# Mutating a nanobody against a Streptomyces STAS domain-containing protein

Target, a STAS domain-containing protein from Streptomyces: MPPSYEPLHVEIVSLRDHVLVRVRGELDCDTGPDLFATLAPLAHHRVELDFSQVHFMDSTGLNILRSQRRASRQAGGDLCLRLYTPPVRRVLDVTRTFDYLTAPCDA

Starting nanobody, numbered sequentially along the chain: QVQLQESGGGLVQAGGSLRLSCAASGRTSSIFDVGWFRQAPGKEREFVAAIGVATGGTNYADSVKGRFTISRDNAKNTVYLQMNSLKPEDTAVYYCAAYVVRRSGSVDQYWGQGTQVTVSS

Structure prediction before any mutation:
Amino acid sequence: MPPSYEPLHVEIVSLRDHVLVRVRGELDCDTGPDLFATLAPLAHHRVELDFSQVHFMDSTGLNILRSQRRASRQAGGDLCLRLYTPPVRRVLDVTRTFDYLTAPCDA
Amino acid sequence: QVQLQESGGGLVQAGGSLRLSCAASGRTSSIFDVGWFRQAPGKEREFVAAIGVATGGTNYADSVKGRFTISRDNAKNTVYLQMNSLKPEDTAVYYCAAYVVRRSGSVDQYWGQGTQVTVSS
Repeated sequence: MPPSYEPLHVEIVSLRDHVLVRVRGELDCDTGPDLFATLAPLAHHRVELDFSQVHFMDSTGLNILRSQRRASRQAGGDLCLRLYTPPVRRVLDVTRTFDYLTAPCDA
Repeated sequence: QVQLQESGGGLVQAGGSLRLSCAASGRTSSIFDVGWFRQAPGKEREFVAAIGVATGGTNYADSVKGRFTISRDNAKNTVYLQMNSLKPEDTAVYYCAAYVVRRSGSVDQYWGQGTQVTVSS
């Protein structure tokens, strides 16, 4: 089965008190490594994720978000999911990670 | 608009040390974060360490914690990676990357050309 033809696009915006990361496309095992490489250097920042244009996410994508939130908190920053779509919400509900990932970022 | 040049790589025996430098030129006042990545032959590019220009915060990959230290000299627009207790597994091309803020607030990522580090046992 071929993967989605929509590549993952990541836009980073530096704001006054945090970093906004807007993600568009599909998040899976093929695209996850690119997202990880983008987020890992930002662990000491307060990062808010905008997934309002992410229309598919699998367990690989979920694991990246969970591990990055943990790494960010360990580095003195944080990462939280601010906006999402129904398909993403469904994955978070099924895996019982919604509260953990959507809880607002600490300073 | 920003150019990065890595230096300081070379051949070193296991247990040894090297200091890598990432010198930035161009619109350096717009850099808000600098990170190091590495890539060994046949492997995916791996995050190593990062330092925030405005925050001063650092973070490290688990594989290098306690052995590597990232630092910055603002006067020289240079970021350093001090690598101690080197292991053959640290052999890779090391790249620095800068996150650069445009006037709009959008962030671009710029990469250096890389510097080879080879650790012999």

All structures and outcomes here are computed predictions that have not been verified by experiment.

## 1. Asp33 to Tyr

With Asp33 to Tyr, the nanobody is predicted to fall far short of the parent sequence, meaning the best design so far. Asp33, in CDR1, hydrogen bonds to the target's His45, a natural partner for a carboxylate. Tyrosine replaces that compact, charged group with a large ring, and the variant has no reliable binding pose.

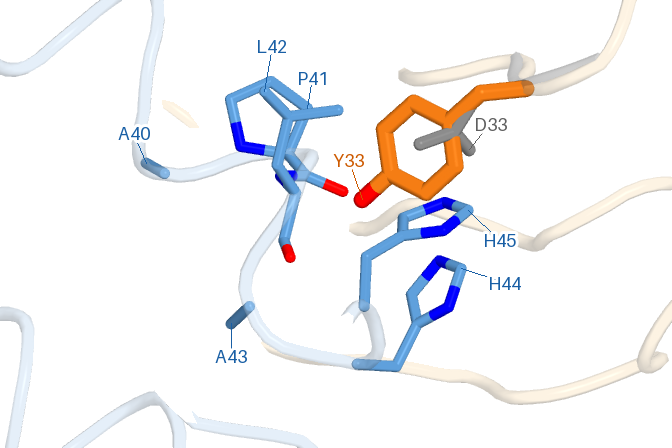
Asp33 to Tyr laid onto the parent's pose near target His44 and His45, with the old side chain gray, the new one orange and target residues blue. These views use one predicted model apiece and draw its polar contacts as dashes; the description keeps to bonds found in a majority of the models.

## 2. Gly52 to Tyr, Ser106 to Thr

The complex carrying Gly52 to Tyr and Ser106 to Thr is expected to be much less tight. In the parent, CDR2's Gly52 hydrogen bonds through its backbone to target His44, while CDR3's Ser106 only grazes target Glu11, Ile12 and Val13. No convincing pose emerges. A ring could crowd the close approach that glycine allows, but this variant cannot separate the two mutations.

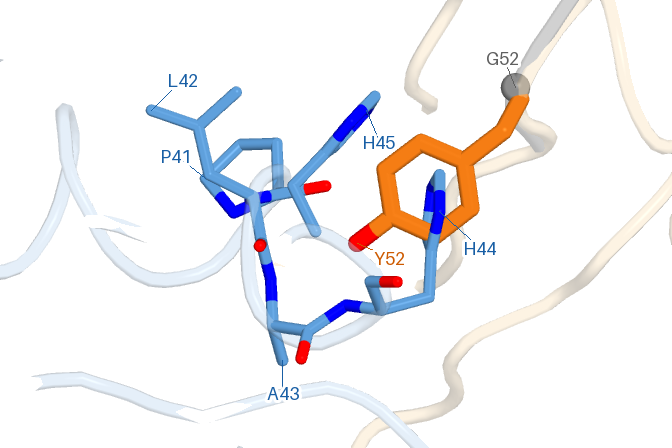
Gly52 to Tyr laid onto the parent's pose, beside target residues Pro41 through His45.

## 3. Asp33 to Ser

Built from the parent sequence, the Asp33 to Ser variant is modelled as a far weaker binder. Its placement on the target is again uncertain. Serine is small, so bulk cannot explain both results at this position. More likely, the bond to target His45 depends on aspartate's charge or reach.

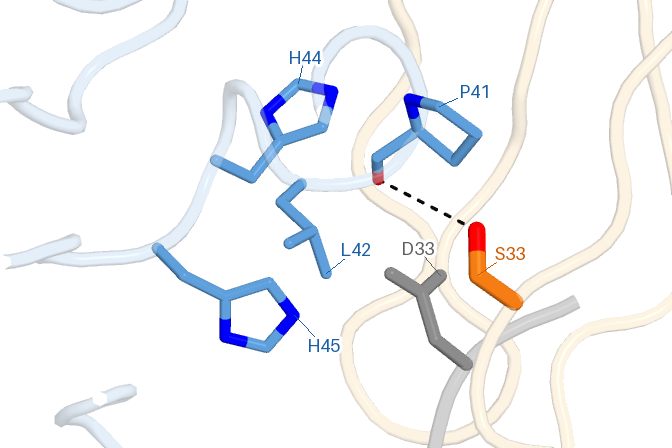
Asp33 to Ser, with target Pro41, Leu42, His44 and His45.

## 4. Tyr99 to Val, Val107 to Tyr

Tyr99 to Val with Val107 to Tyr raises a flag for a large predicted loss of affinity. Both sites are in CDR3. Tyr99 rests against target Ile12, Pro41 and Leu42 and hydrogen bonds to the backbone of Thr38. Val107 pairs backbone to backbone with target Ile12 and touches Ile12 through Ser14. The variant finds no dependable pose, which could reflect a gap at 99, crowding at 107, or both.

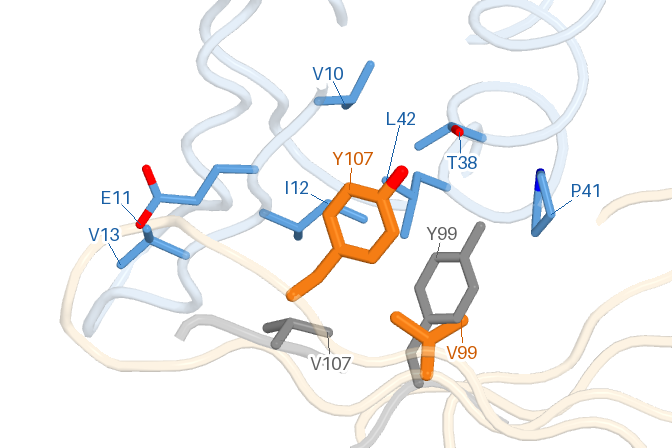
Tyr99 to Val and Val107 to Tyr laid onto the parent's pose, with target Ile12, Val13, Thr38, Pro41 and Leu42.

## 5. Ser106 to Thr, Val107 to Leu

Predicted binding with Ser106 to Thr and Val107 to Leu improves, and this becomes the parent sequence. Thr106 only brushes the target, as serine did. Leu107 keeps the backbone bond to target Ile12 and packs against Ile12 and Ser14, though no longer Val13. In CDR1, Phe32 gains contact with target Val19 and Asp33 packs against His45, while CDR3's Val101 leaves Ser14.

Leucine's longer hydrocarbon chain may fit this strand better, but neither mutation is tested alone. Since Thr106 is tolerated here, Tyr52 looks the likelier problem in variant 2.

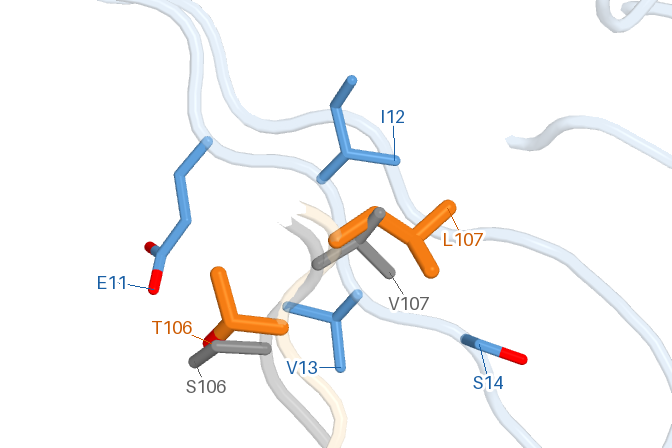
Ser106 to Thr and Val107 to Leu along target Glu11 through Ser14.

## 6. Phe32 to Tyr

The Phe32 to Tyr variant is computed to perform far below the parent. Phe32 sits against target Ser14, Val19 and His45, and with tyrosine the model cannot place the nanobody with confidence. The only addition is a hydroxyl, so the ring's tip may lack either room or a polar partner.

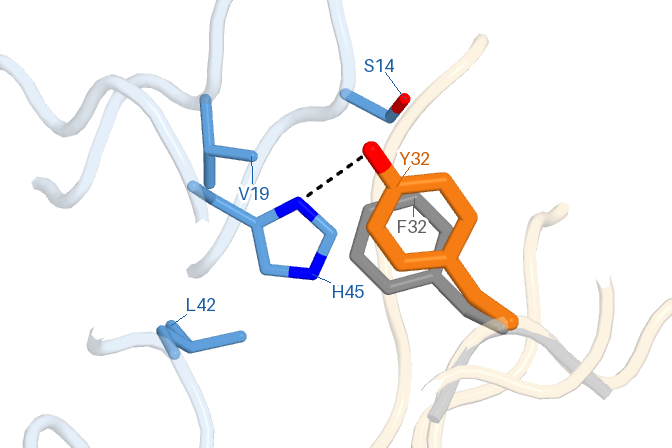
Phe32 to Tyr among target Ser14, Val19, Leu42 and His45.

## 7. Asp33 to Glu, Tyr99 to Leu

With Asp33 to Glu and Tyr99 to Leu, the modelled complex holds together much less tightly, and no trustworthy pose remains. Glutamate keeps the charge facing target His45 but adds a carbon. Leucine stays hydrophobic but has no hydroxyl for the target's Thr38 backbone. Either could be responsible, so this does not settle whether glutamate alone would work.

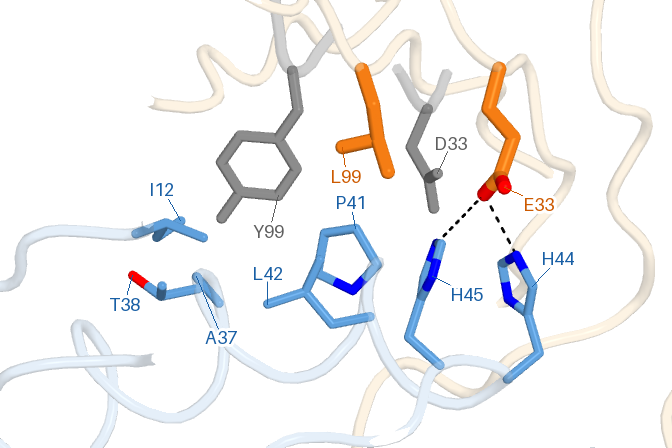
Asp33 to Glu and Tyr99 to Leu, with target Ile12, Thr38, Pro41, Leu42 and His45.

## 8. Ala54 to Ser, Gly105 to Asn

Adding Ala54 to Ser and Gly105 to Asn gives a stronger predicted binder, and both mutations carry forward. Position 54, in CDR2, has no lasting target contact before or after. Asn105, in CDR3, keeps glycine's backbone bond to target Ser14. Thr106 now packs against target Glu11, while Phe32 loses Ser14.

These contacts do not clearly explain the gain. Asparagine is less flexible than glycine and might steady the loop, though a contribution from Ser54 cannot be excluded.

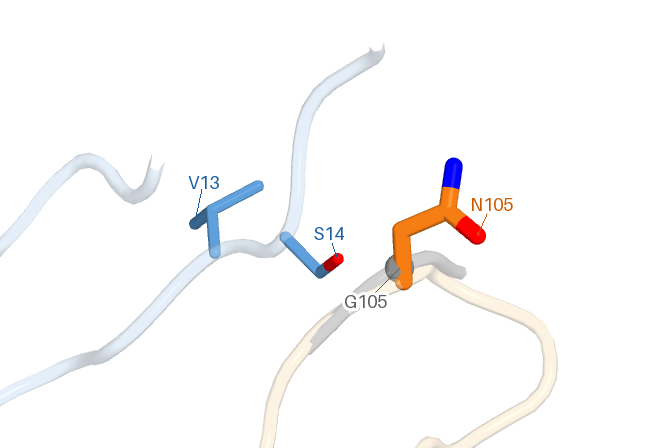
Gly105 to Asn beside target Val13 and Ser14.

## 9. Asn105 to Gly, Leu107 to Val

Asn105 to Gly with Leu107 to Val is flagged for a steep drop in predicted affinity. Both backbone bonds to the target strand survive these reversions, and Val107 regains Val13. However, Phe32 trades target Val19 for Leu42, and Thr106 loses Glu11. New contacts, from Asp33 to target His44 and from framework Glu44 to target Pro33, do not compensate.

Ser54 and Thr106 are still present, which suggests that Asn105, Leu107 or both account for much of the earlier gains.

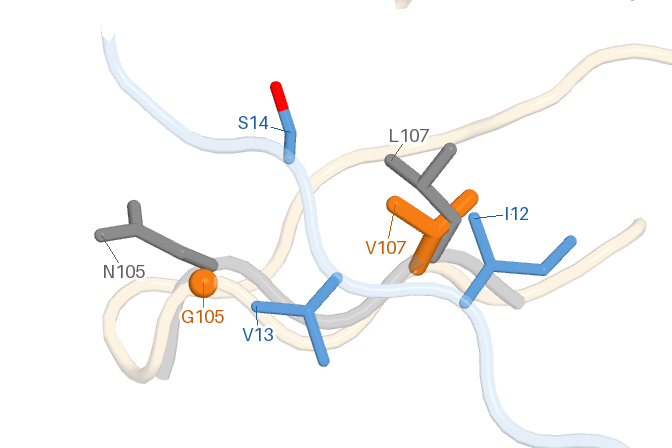
Asn105 to Gly and Leu107 to Val, with target Ile12, Val13 and Ser14.

## 10. Tyr99 to Ser

Expected binding with Tyr99 to Ser worsens sharply. The parent's tyrosine packs against target Ile12, Thr38, Pro41 and Leu42 and bonds to the Thr38 backbone. Serine makes no sustained contact at all. It has a hydroxyl too, but is presumably too short to deliver it or to cover this largely hydrophobic patch.

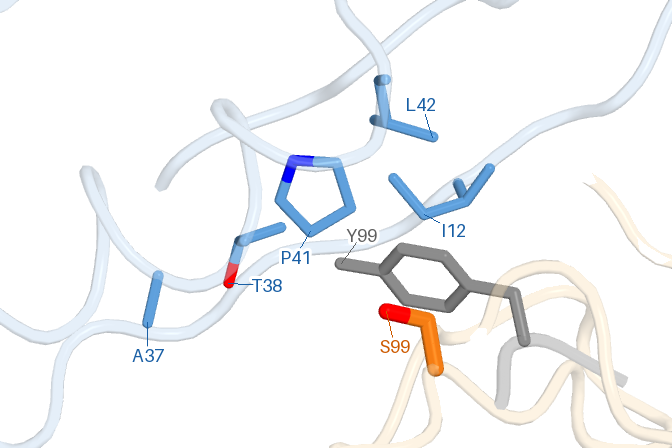
Tyr99 to Ser, with target Ile12, Thr38, Pro41 and Leu42.

## 11. Gly52 to Phe

Gly52 to Phe leaves the nanobody well behind the parent in the predictions, a large loss. Gly52 now only skims target His44, yet phenylalanine leaves no credible pose. Together with the tyrosine variant, this suggests there is no room for an aromatic ring here. A residue with few contacts can still matter by being small.

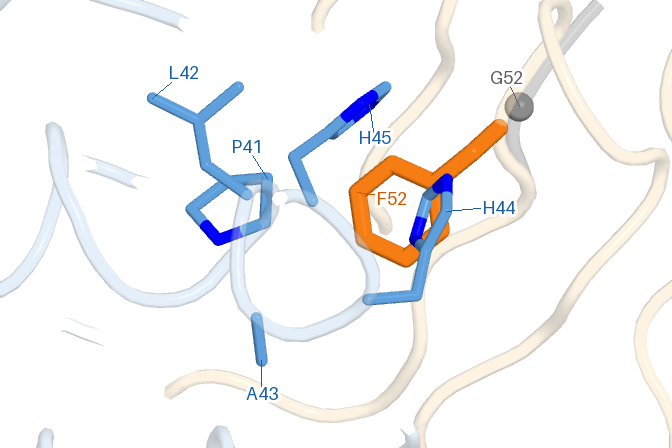
Gly52 to Phe laid onto the parent's pose, near target Pro41 through His45.

## 12. Phe32 to Met, Gly57 to Ser

The Phe32 to Met, Gly57 to Ser variant is predicted to bind much less tightly. Met32 keeps target His45 but loses Val19. In CDR2, Ser57 packs against target His44, which glycine hardly reached. Asp33 gains a hydrogen bond to His44 while the binder's Thr55 loses its own, and Thr106 comes off target Glu11. Flexible methionine may replace the flat ring poorly, or Ser57 may disturb CDR2.

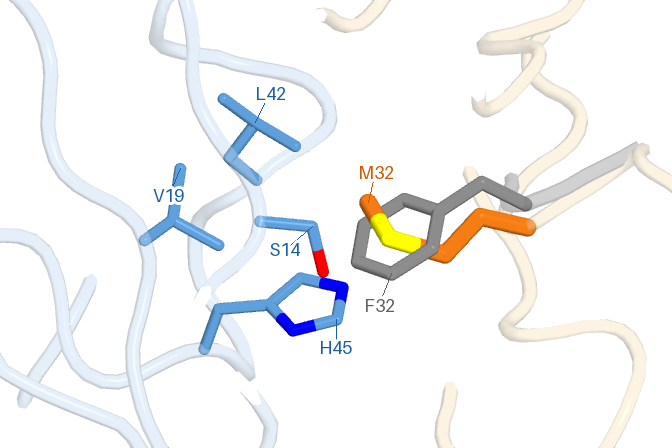
Phe32 to Met, with target Ser14, Val19, Leu42 and His45.

## 13. Tyr99 to Trp

Made from the same parent, the Tyr99 to Trp variant is the weaker binder in the model. Tryptophan still covers target Ile12, Thr38, Pro41 and Leu42, but the hydrogen bond to the Thr38 backbone is gone. The loss is milder than with serine, which suggests that aromatic packing does much of the work and tyrosine's hydroxyl adds to it.

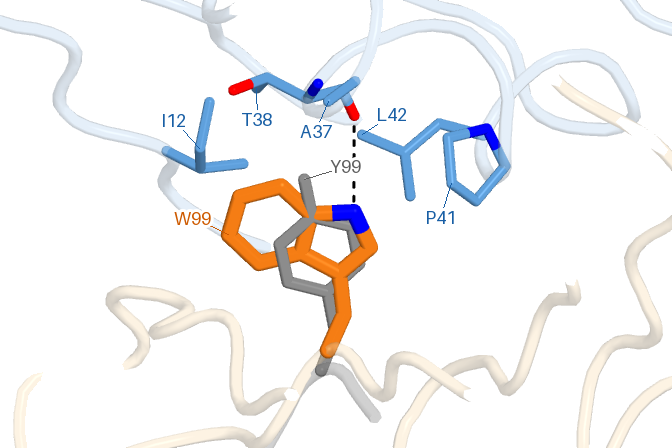
Tyr99 to Trp against target Ile12, Thr38, Pro41 and Leu42.

## 14. Tyr99 to Ile

Tyr99 to Ile draws a flag for a major loss of computed affinity. Isoleucine touches only target Pro41, giving up Ile12, Thr38, Leu42 and the hydrogen bond. Being hydrophobic is apparently not enough, and the patch seems to need the reach and breadth of a ring.

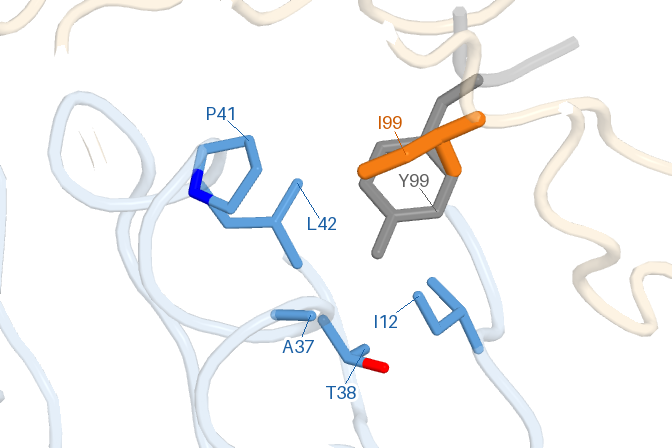
Tyr99 to Ile, with target Ile12, Thr38, Pro41 and Leu42.

## 15. Val101 to Arg

Modelled binding with Val101 to Arg improves, making this the new parent sequence. Val101 no longer has any consistent target contact, whereas arginine hydrogen bonds to target Ser14. Phe32 also returns to Ser14, and Asn105 adds another bond to it through its backbone. The long, polar side chain plausibly reaches a partner that valine cannot bond with, helping to seat its neighbors.

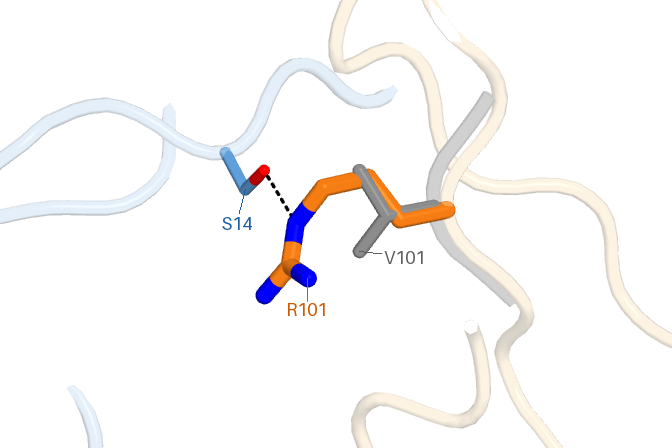
Val101 to Arg beside target Ser14.

## 16. Gly52 to Thr, Thr55 to Lys

The variant with Gly52 to Thr and Thr55 to Lys is predicted to underperform the parent. Unlike the aromatic replacements, Thr52 finds room, packing against target His45 and hydrogen bonding to it. But Lys55 gives up threonine's bond to target His44 and makes no stable contact, and CDR2's Asn59 loses its bond to the target's Ala40 backbone. Those losses may outweigh the new bond, although the mutations are not separated.

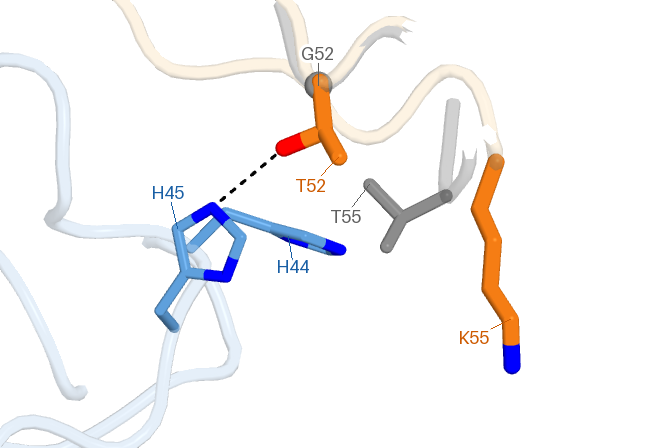
Gly52 to Thr and Thr55 to Lys, with target His44 and His45.

## What this target wants from a binder

The best design overall is variant 15, which carries Ser54, Arg101, Asn105, Thr106 and Leu107. It has a confidently modelled interface and is predicted to bind far better than the starting nanobody.

Final sequence: QVQLQESGGGLVQAGGSLRLSCAASGRTSSIFDVGWFRQAPGKEREFVAAIGVSTGGTNYADSVKGRFTISRDNAKNTVYLQMNSLKPEDTAVYYCAAYVRRRSNTLDQYWGQGTQVTVSS

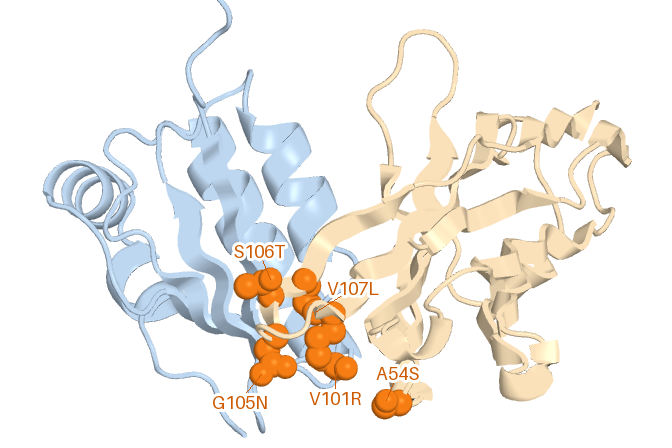
The whole final complex, with the target pale blue, the binder pale orange and side chains that differ from the start as orange spheres.

Along the target's Glu11 to Ser14 strand, the predictions favor backbone pairing from binder positions 105 and 107. Asn105 and Leu107 together are preferred over glycine and valine, with Thr106 against Glu11 and a long hydrogen bond donor, Arg101, reaching Ser14.

On the target's Ile12, Thr38, Pro41 and Leu42 patch, they favor Tyr99, which supplies both a ring and a bond to the backbone. Framework Phe37 and Phe47 and CDR2's Ala50 also cover Pro41, though they are never varied.

Around the target's histidines, they favor Asp33 and an unsubstituted Phe32 ring at His45, with Thr55 bonding to His44 and glycine kept at 52.

The mutations the predictions argue against most clearly are aromatic rings at 52, tyrosine at 32, tyrosine or serine at 33, and small or aliphatic side chains at 99.